Mutating a nanobody against a Runella LytTR-type domain protein

The target was an HTH LytTR-type domain-containing protein from Runella sp., possibly a single domain of it: MIALTQPNLPAFTQLSLLGGHVRIDFCDIVFIEGQGNYTKFHTREGQRILTSKSLSFYRETLPAEFLRVHKSYFVNSLFIKALDKEVVLLTNEVSIPVSRRRRREIKLQTSLQKI

The starting binder was a 125-residue nanobody: QVQLQESGGGLVQAGGSLRLSCAASGRTNKIFAMGWFRKAPGKEREFVAAIRLLVGETYYADSVKGRFAFSRDNAKNTVYLQMNSLKPEDTAVYYCVARGGPEGSLRREDKYDYWGQGTQVTVSS

Computed backbone of the complex, before any changes:
């Protein structure tokens, strides 16, 4: 990955964080966790990036591959290993809870993305 | 909320090549897929190619497979359609398209929310 220190507008497939000084490819984000008024990004290589924006702020920024599985979690569907009624198992072996309200939508969206 | 600008059309002899460009602006992080449709005189508009932006997966109409290829420059929010071995039947107005939602086939024109103004490609024999 290149040029993480360049203060540029984000590319198609990148998220710009921390005032534009950190750019991360969406393909490198495994899941995103809300913690009160801040948000933690968990990357494929094990990095954890904390921002001072709430999880809801990122809903308008994230592409459709990111699924809101729980009030506190977005999951990148590219990293879903298995889907259960209560959890999403990710390829990095992390399990993320799935709220009842969102189960049907998640099954629909993961099915549609296979087409 | 998304604007698309095509370029790269023109006149070319059969067997030649052109590269179409489509630059996207606005809320480009929300784009799920981009693609191209074309409209030839006397014919219905038809699917040419599409790309899922996040994963880079590409789809082509059978009539262009092996001759047309997608590429992209993510830093410039631009996709390209390299058109090789052009034939007179490729003559059309080419429209860049984009969609925010994943639902339905990428080949369905009614699923694309954003359309460019089109660029003319003319292939002479």
């Amino acid at each position: 990955m290149i040029a993480l220190t360049q203060p540029n507008l984000p590319a198609f497939t990148q998220l710009s964080l921390l005032g534009g000084h950190v750019r991360i490819d969406f393909c490198d984000i495994v899941f995103i966790e809300g913690q009160g008024n801040y948000t933690k990004f968990h990357t494929r290589e094990g990095q954890r990036i904390l921002t001072s924006k709430s999880l809801s702020f990122y809903r308008e920024t994230l592409p459709a591959e990111f699924l809101r599985v729980h009030k506190s979690y977005f999951v990148n569907s590219l990293f879903i290993k298995a889907l259960d009624k209560e959890v999403v198992l990710l390829t990095n072996e992390v399990s993320i809870p799935v709220s009842r309200r969102r189960r049907r939508e998640i099954k629909l969206q993961t099915s549609l993305q296979k087409i | 909320q998304v604007q698309l600008q095509e370029s790269g059309g023109g006149l070319v002899q059969a067997g030649g090549s052109l590269r179409l460009s489509c630059a996207a602006s606005g809320r480009t992080n929300k784009i799920f897929a981009m693609g191209w449709f074309r409209k030839a005189p006397g014919k219905e508009r038809e699917f040419v190619a599409a790309i899922r932006l996040l994963v880079g997966e590409t789809y082509y109409a059978d009539s262009v497979k092996g001759r047309f290829a997608f590429s992209r420059d993510n830093a410039k929010n631009t996709v390209y359609l390299q058109m090789n071995s052009l034939k007179p039947e490729d003559t059309a107005v080419y429209y860049c398209v984009a969609r925010g939602g994943p639902e339905g086939s990428l080949r369905r024109e009614d699923k694309y929310d954003y359309w460019g103004q089109g660029t003319q490609v003319t292939v002479s024999s």

The site combined the target's loop residues P10 to T13 and L62 to E65 with helical residues including F26, C27, R59 to T61, L112 and Q113. All three of the nanobody's complementarity-determining regions (CDRs) and part of its framework met this surface. Numbering runs sequentially along each chain, not by an antibody scheme.

All structures and outcomes here were predicted by computer, and none was measured in a laboratory. Each mutant was made from, and compared with, the best design at that point, called the parent.

T28V, in CDR1, was predicted to be helpful and was carried forward. Threonine had packed against the target's F12, whereas valine also reached P10 and A11. The two side chains are similar in shape, but valine has a methyl in place of the hydroxyl, which probably suited this nonpolar loop. Nearby, the binder's N29 traded a hydrogen bond to the target's Q14 backbone for one to the T61 backbone.

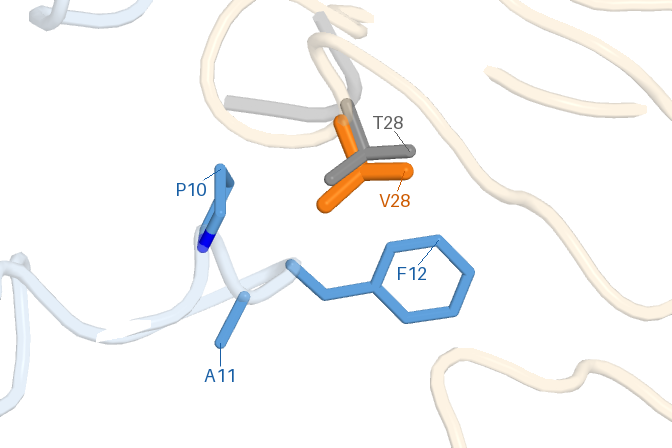
T28V beside target P10, A11 and F12, with the old side chain gray, the new one orange and target residues blue. Each close-up shows one of several predicted models, with close polar atoms joined by dashes; only those that persist from model to model count as bonds in the text.

N29F, at the next CDR1 position, underperformed in silico. Asparagine had packed on the target's P10, F26 and T61 and hydrogen-bonded to the T61 backbone. Phenylalanine reached L9 and E60 but lost F26 and the hydrogen bond. The added nonpolar surface apparently did not replace a compact polar fit.

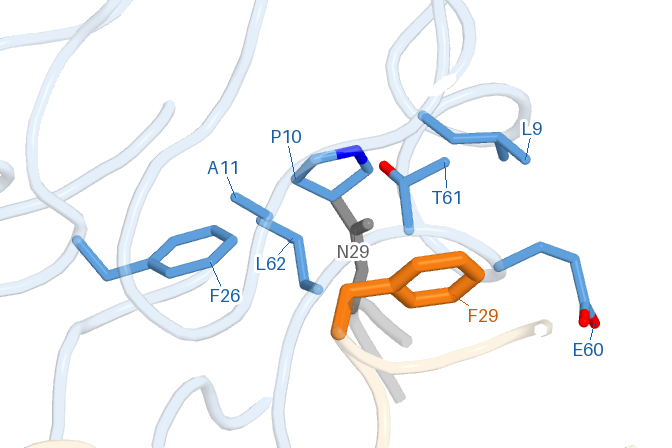
N29F with target L9, P10, F26, E60 and T61.

The double mutant F32Y/R52G scored far below the parent. In CDR1, F32 had packed against the target's E65, while R52 in CDR2 formed a salt bridge with the same glutamate. The mutant could not be placed reliably on the target. Losing the charge pair was a plausible cause, but the added tyrosine hydroxyl could also have contributed.

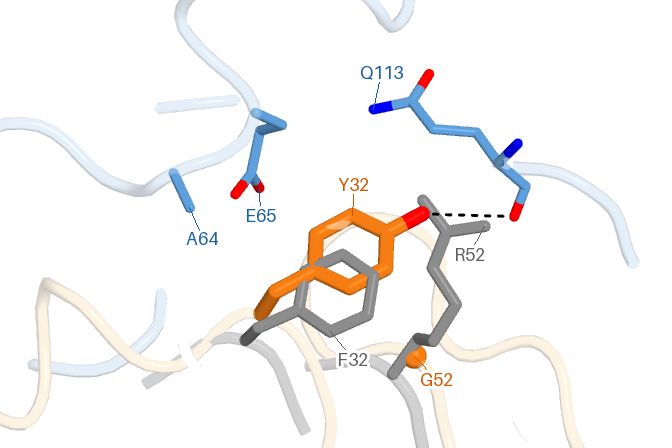
F32Y/R52G with target A64, E65 and Q113.

With M34I/P102L, predicted binding was stronger, and this mutant became the parent. At CDR1 position 34, isoleucine packed on the target's F12 as methionine had. In CDR3, proline had rested on the target's A64, and the longer leucine extended to Q109 and Q113. The visible gain lay at position 102, although neither mutation was tested alone to establish its share.

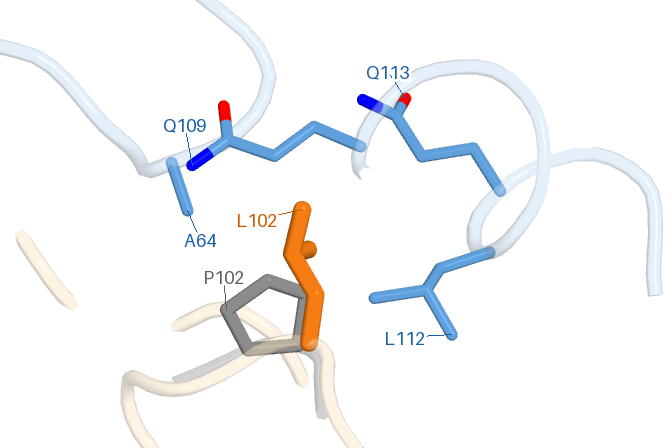
P102L with target A64, Q109, L112 and Q113.

The CDR1 mutation I31P was predicted to be very harmful. Isoleucine had only grazed the target's F12 and P63, yet with proline no dependable binding arrangement emerged. Proline restricts the backbone and lacks an amide hydrogen, so it may have distorted a loop whose other residues gripped the target.

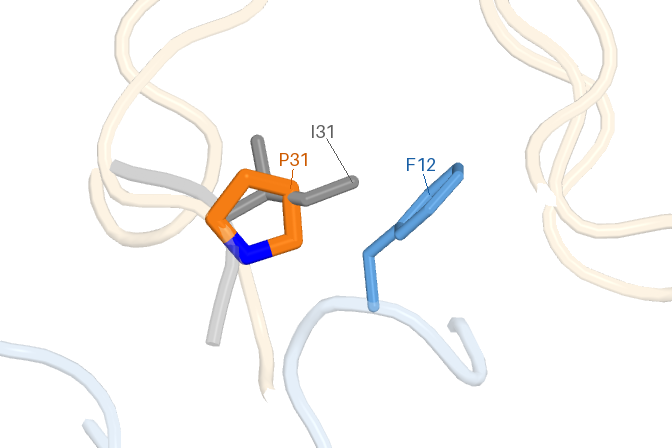
I31P near target F12.

I31Y, at the same position, also had a strongly negative predicted effect. Tyrosine made no consistent contact with the target, and the binder's K30 lost its packing on the target's L62. These small changes did not explain so large a drop. Together, the proline and tyrosine results suggested that isoleucine helped to shape CDR1.

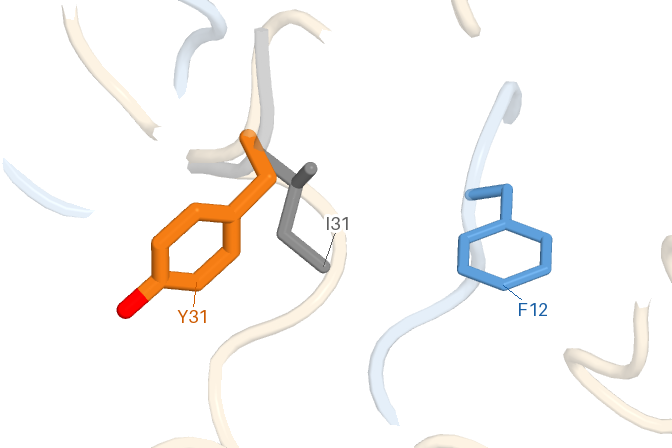
I31Y near target F12.

Predicted binding was much weaker with V28N in CDR1. Where valine had covered the target's P10, A11 and F12, asparagine merely brushed F12. The binder shifted, its N29 left the target's F26, and its R52 lost the salt bridge to E65. Valine's advantage over both threonine and asparagine pointed to a preference for a nonpolar group here.

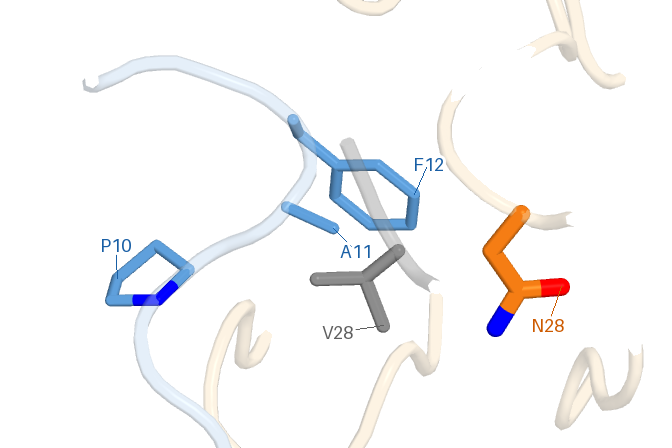
V28N with target P10, A11 and F12.

G104S, in CDR3, outperformed the parent by a wide margin in silico and was retained. Glycine had made no lasting contact, but serine packed on the target's L112, and their backbones formed a hydrogen bond. The binder's L102 also gained packing on E65 and L112. Replacing flexible glycine may have settled the loop against this helix.

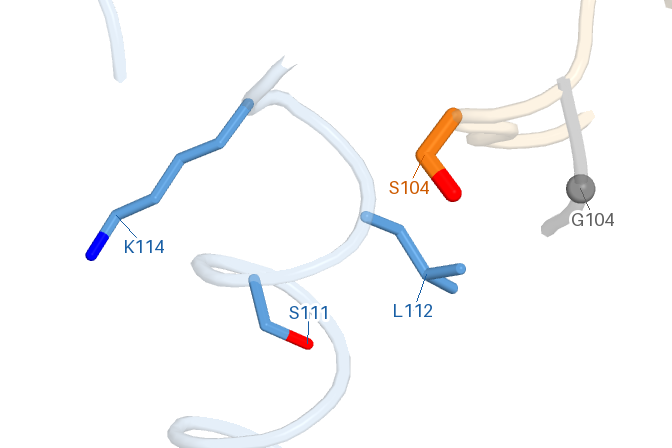
G104S with target S111, L112 and K114, the old binder overlaid on the new pose.

L102Q scored well below this new parent. The CDR3 leucine had packed on the target's A64, E65, Q109, L112 and Q113. Glutamine kept A64 and Q113 and formed hydrogen bonds to both, but it lost the others, and the binder's S104 stopped packing on L112. The new bonds, which must compete with water, apparently could not make up for the lost nonpolar contact.

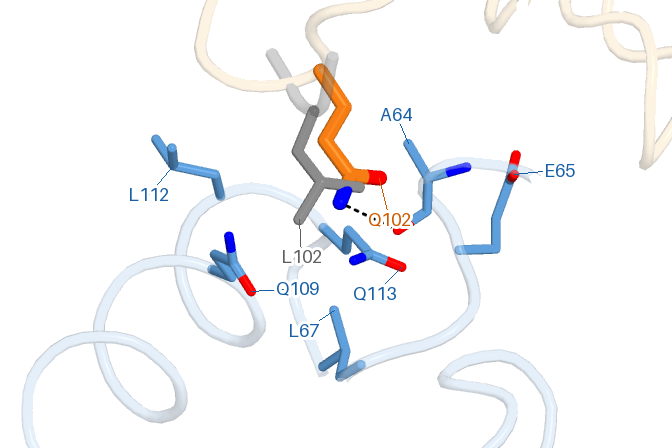
L102Q with target A64, E65, Q109, L112 and Q113.

The predicted effect of K30W, in CDR1, was severely negative. Lysine had hydrogen-bonded to the backbone of the target's R59 and L62 while packing on E60 and L62. With tryptophan, the model found no convincing placement for the binder. A rigid, bulky ring probably could not imitate a slender chain presenting a charged tip to backbone carbonyls.

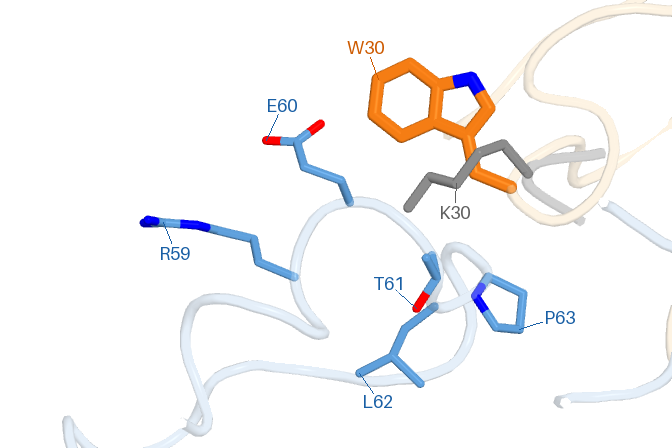
K30W with target R59, E60, T61, L62 and P63.

L53M, in CDR2, was predicted to be harmless but offered no gain, so leucine stayed. Both side chains packed on the target's F12, suggesting that this contact accepted either flexible nonpolar residue. The binder's framework residue N74 lost its packing on the target's T13 at no apparent cost.

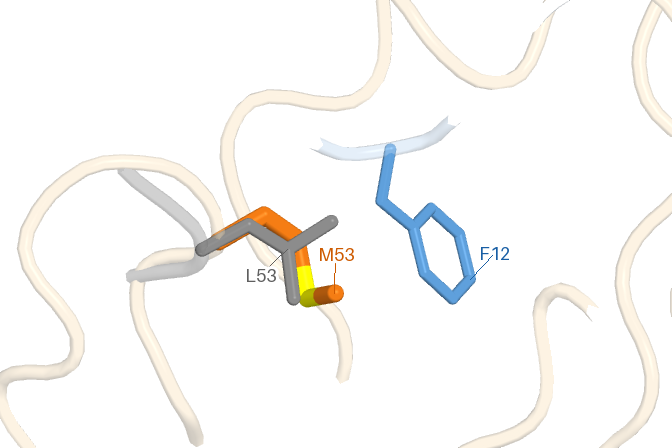
L53M beside target F12.

L102N greatly underperformed the parent in silico. Of the broad patch covered by the CDR3 leucine, asparagine retained only the target's A64, and the binder's S104 again lost its packing on L112. Asparagine is close to leucine in size and branching, so this result, like the glutamine one, suggested that nonpolar character mattered.

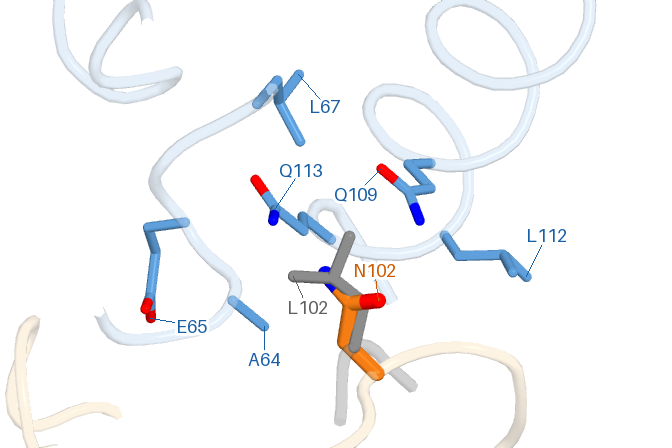
L102N with target A64, E65, Q109, L112 and Q113.

K30L, in CDR1, gave much weaker predicted binding. Leucine packed on the target's E60, T61 and L62, but could not reproduce lysine's hydrogen bonds to the R59 and L62 backbone. Packing alone therefore seemed insufficient. Taken with the tryptophan result, this implicated lysine's amino group, well placed among the carbonyls at the end of a helix.

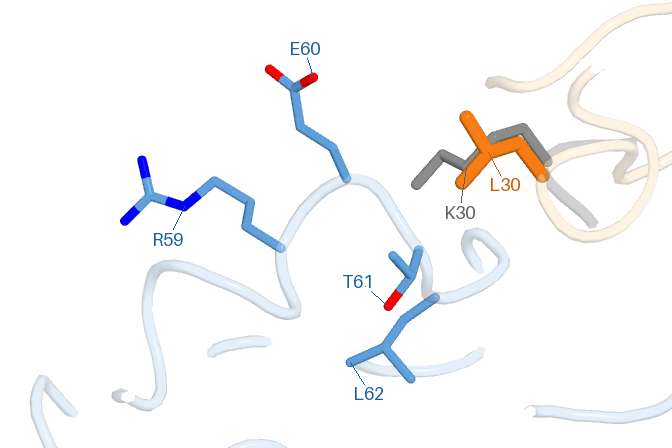
K30L with target R59, E60, T61 and L62.

Y59I/L102Q was predicted to be strongly harmful. The binder's Y59, in CDR2, had packed on the target's I115, a contact that the shorter isoleucine did not maintain. Glutamine at 102 again exchanged packing on E65, Q109 and L112 for hydrogen bonds. Because L102Q alone had already caused a large drop, the effect of Y59I remained unclear.

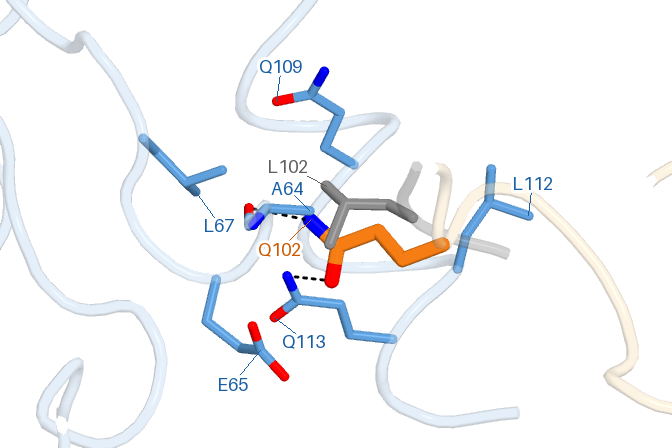
L102Q from the double mutant, with target A64, E65, Q109, L112 and Q113.

In CDR2, L54H scored below the parent. Leucine had packed on the target's F26, C27 and E65. Histidine kept F26 and reached P63 but left the other two, and the binder's R52 lost its salt bridge to E65. The flat, more polar ring probably fitted this partly nonpolar patch less well and disturbed the neighboring charge pair.

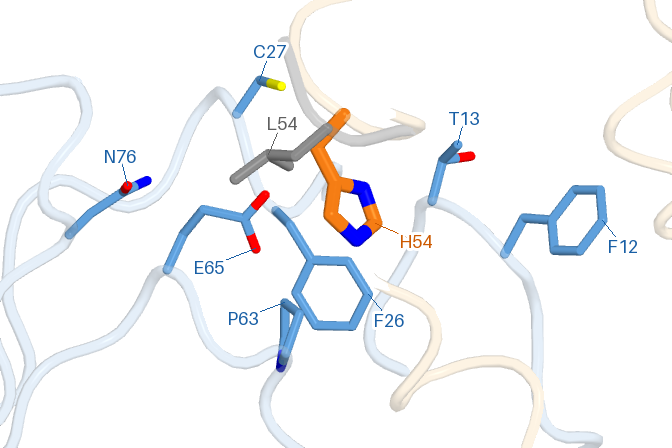
L54H with target F26, C27, P63 and E65.

S104D left predicted binding about the same, and the parent kept its CDR3 serine. Aspartate still packed on the target's L112, although the backbone hydrogen bond disappeared. That bond was therefore probably not the main advantage of serine over glycine. Packing on L112 or reduced loop flexibility better fitted all three residues.

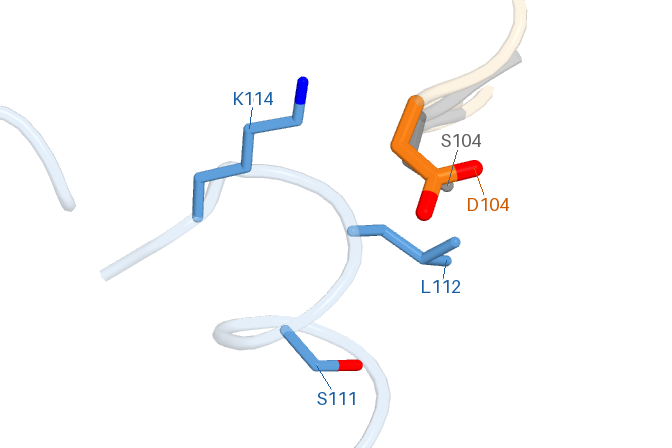
S104D with target S111, L112 and K114.

N29G, in CDR1, had a negative predicted effect. Asparagine's packing on the target's F26 and T61, and its hydrogen bond to the T61 backbone, gave way to faint contacts with the surrounding residues. Both glycine and the much larger phenylalanine had now lost that bond and the F26 packing, suggesting that asparagine's size and polarity matched the space.

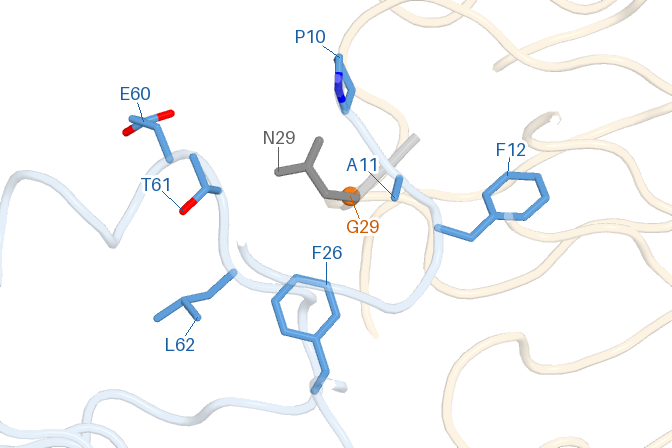
N29G with target A11, F12, F26, T61 and L62.

The CDR3 mutation E103P fell far behind the parent in silico. Glutamate had scarcely met the target's L112, whereas proline packed on both L112 and Q113. However, the binder's L102 lost contact with the target's E65, and its S104 no longer packed on L112. Proline may have bent the loop in a way that gained local contact at its neighbors' expense.

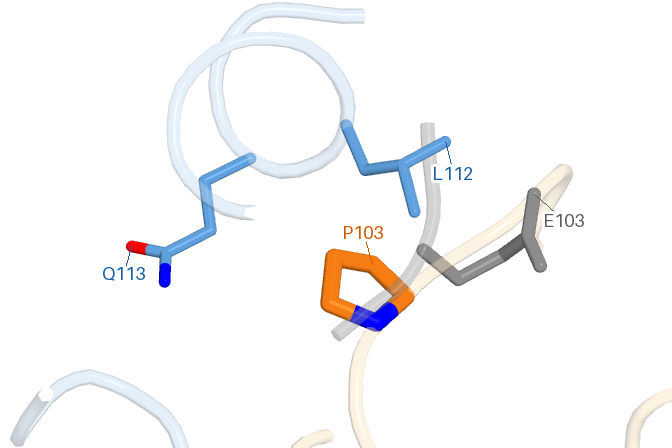
E103P with target L112 and Q113.

The best design overall was T28V/M34I/P102L/G104S. It scored far above the starting nanobody, and its interface was predicted with confidence.

Its sequence was: QVQLQESGGGLVQAGGSLRLSCAASGRVNKIFAIGWFRKAPGKEREFVAAIRLLVGETYYADSVKGRFAFSRDNAKNTVYLQMNSLKPEDTAVYYCVARGGLESSLRREDKYDYWGQGTQVTVSS

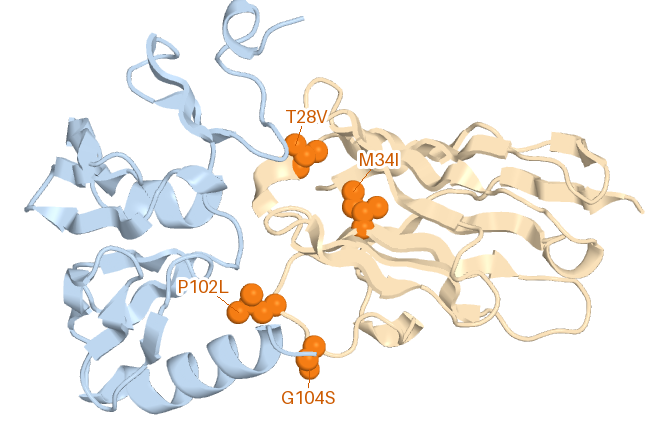
The final complex, with the target pale blue, the binder pale orange and side chains that differ from the start as orange spheres.

Against this target, the predictions favored nonpolar packing in three places. The target's F12 was surrounded by the binder's A24, V28, I34, L53, N77 and V79, with valine preferred over polar residues at 28 and methionine tolerated at 53. The target's F26 and C27 were better served by leucine than histidine at binder position 54. The surface from the target's A64 to L112 and Q113 favored leucine over amide side chains at 102, supported by a small residue at 104, either serine or aspartate.

Between these patches, the predictions favored specific polar partners: lysine at binder position 30 for the target's R59 and L62 backbone, and asparagine at 29 for the T61 backbone. The binder's R27 and R52 paired with the target's E60 and E65, although neither arginine was mutated alone. The predictions argued against nonpolar replacements at 29 and 30, glycine at 29 or 104, proline at 31 or 103, and tyrosine at 31. Even residues that hardly contacted the target could be costly to change, probably because they held the binding loops in shape.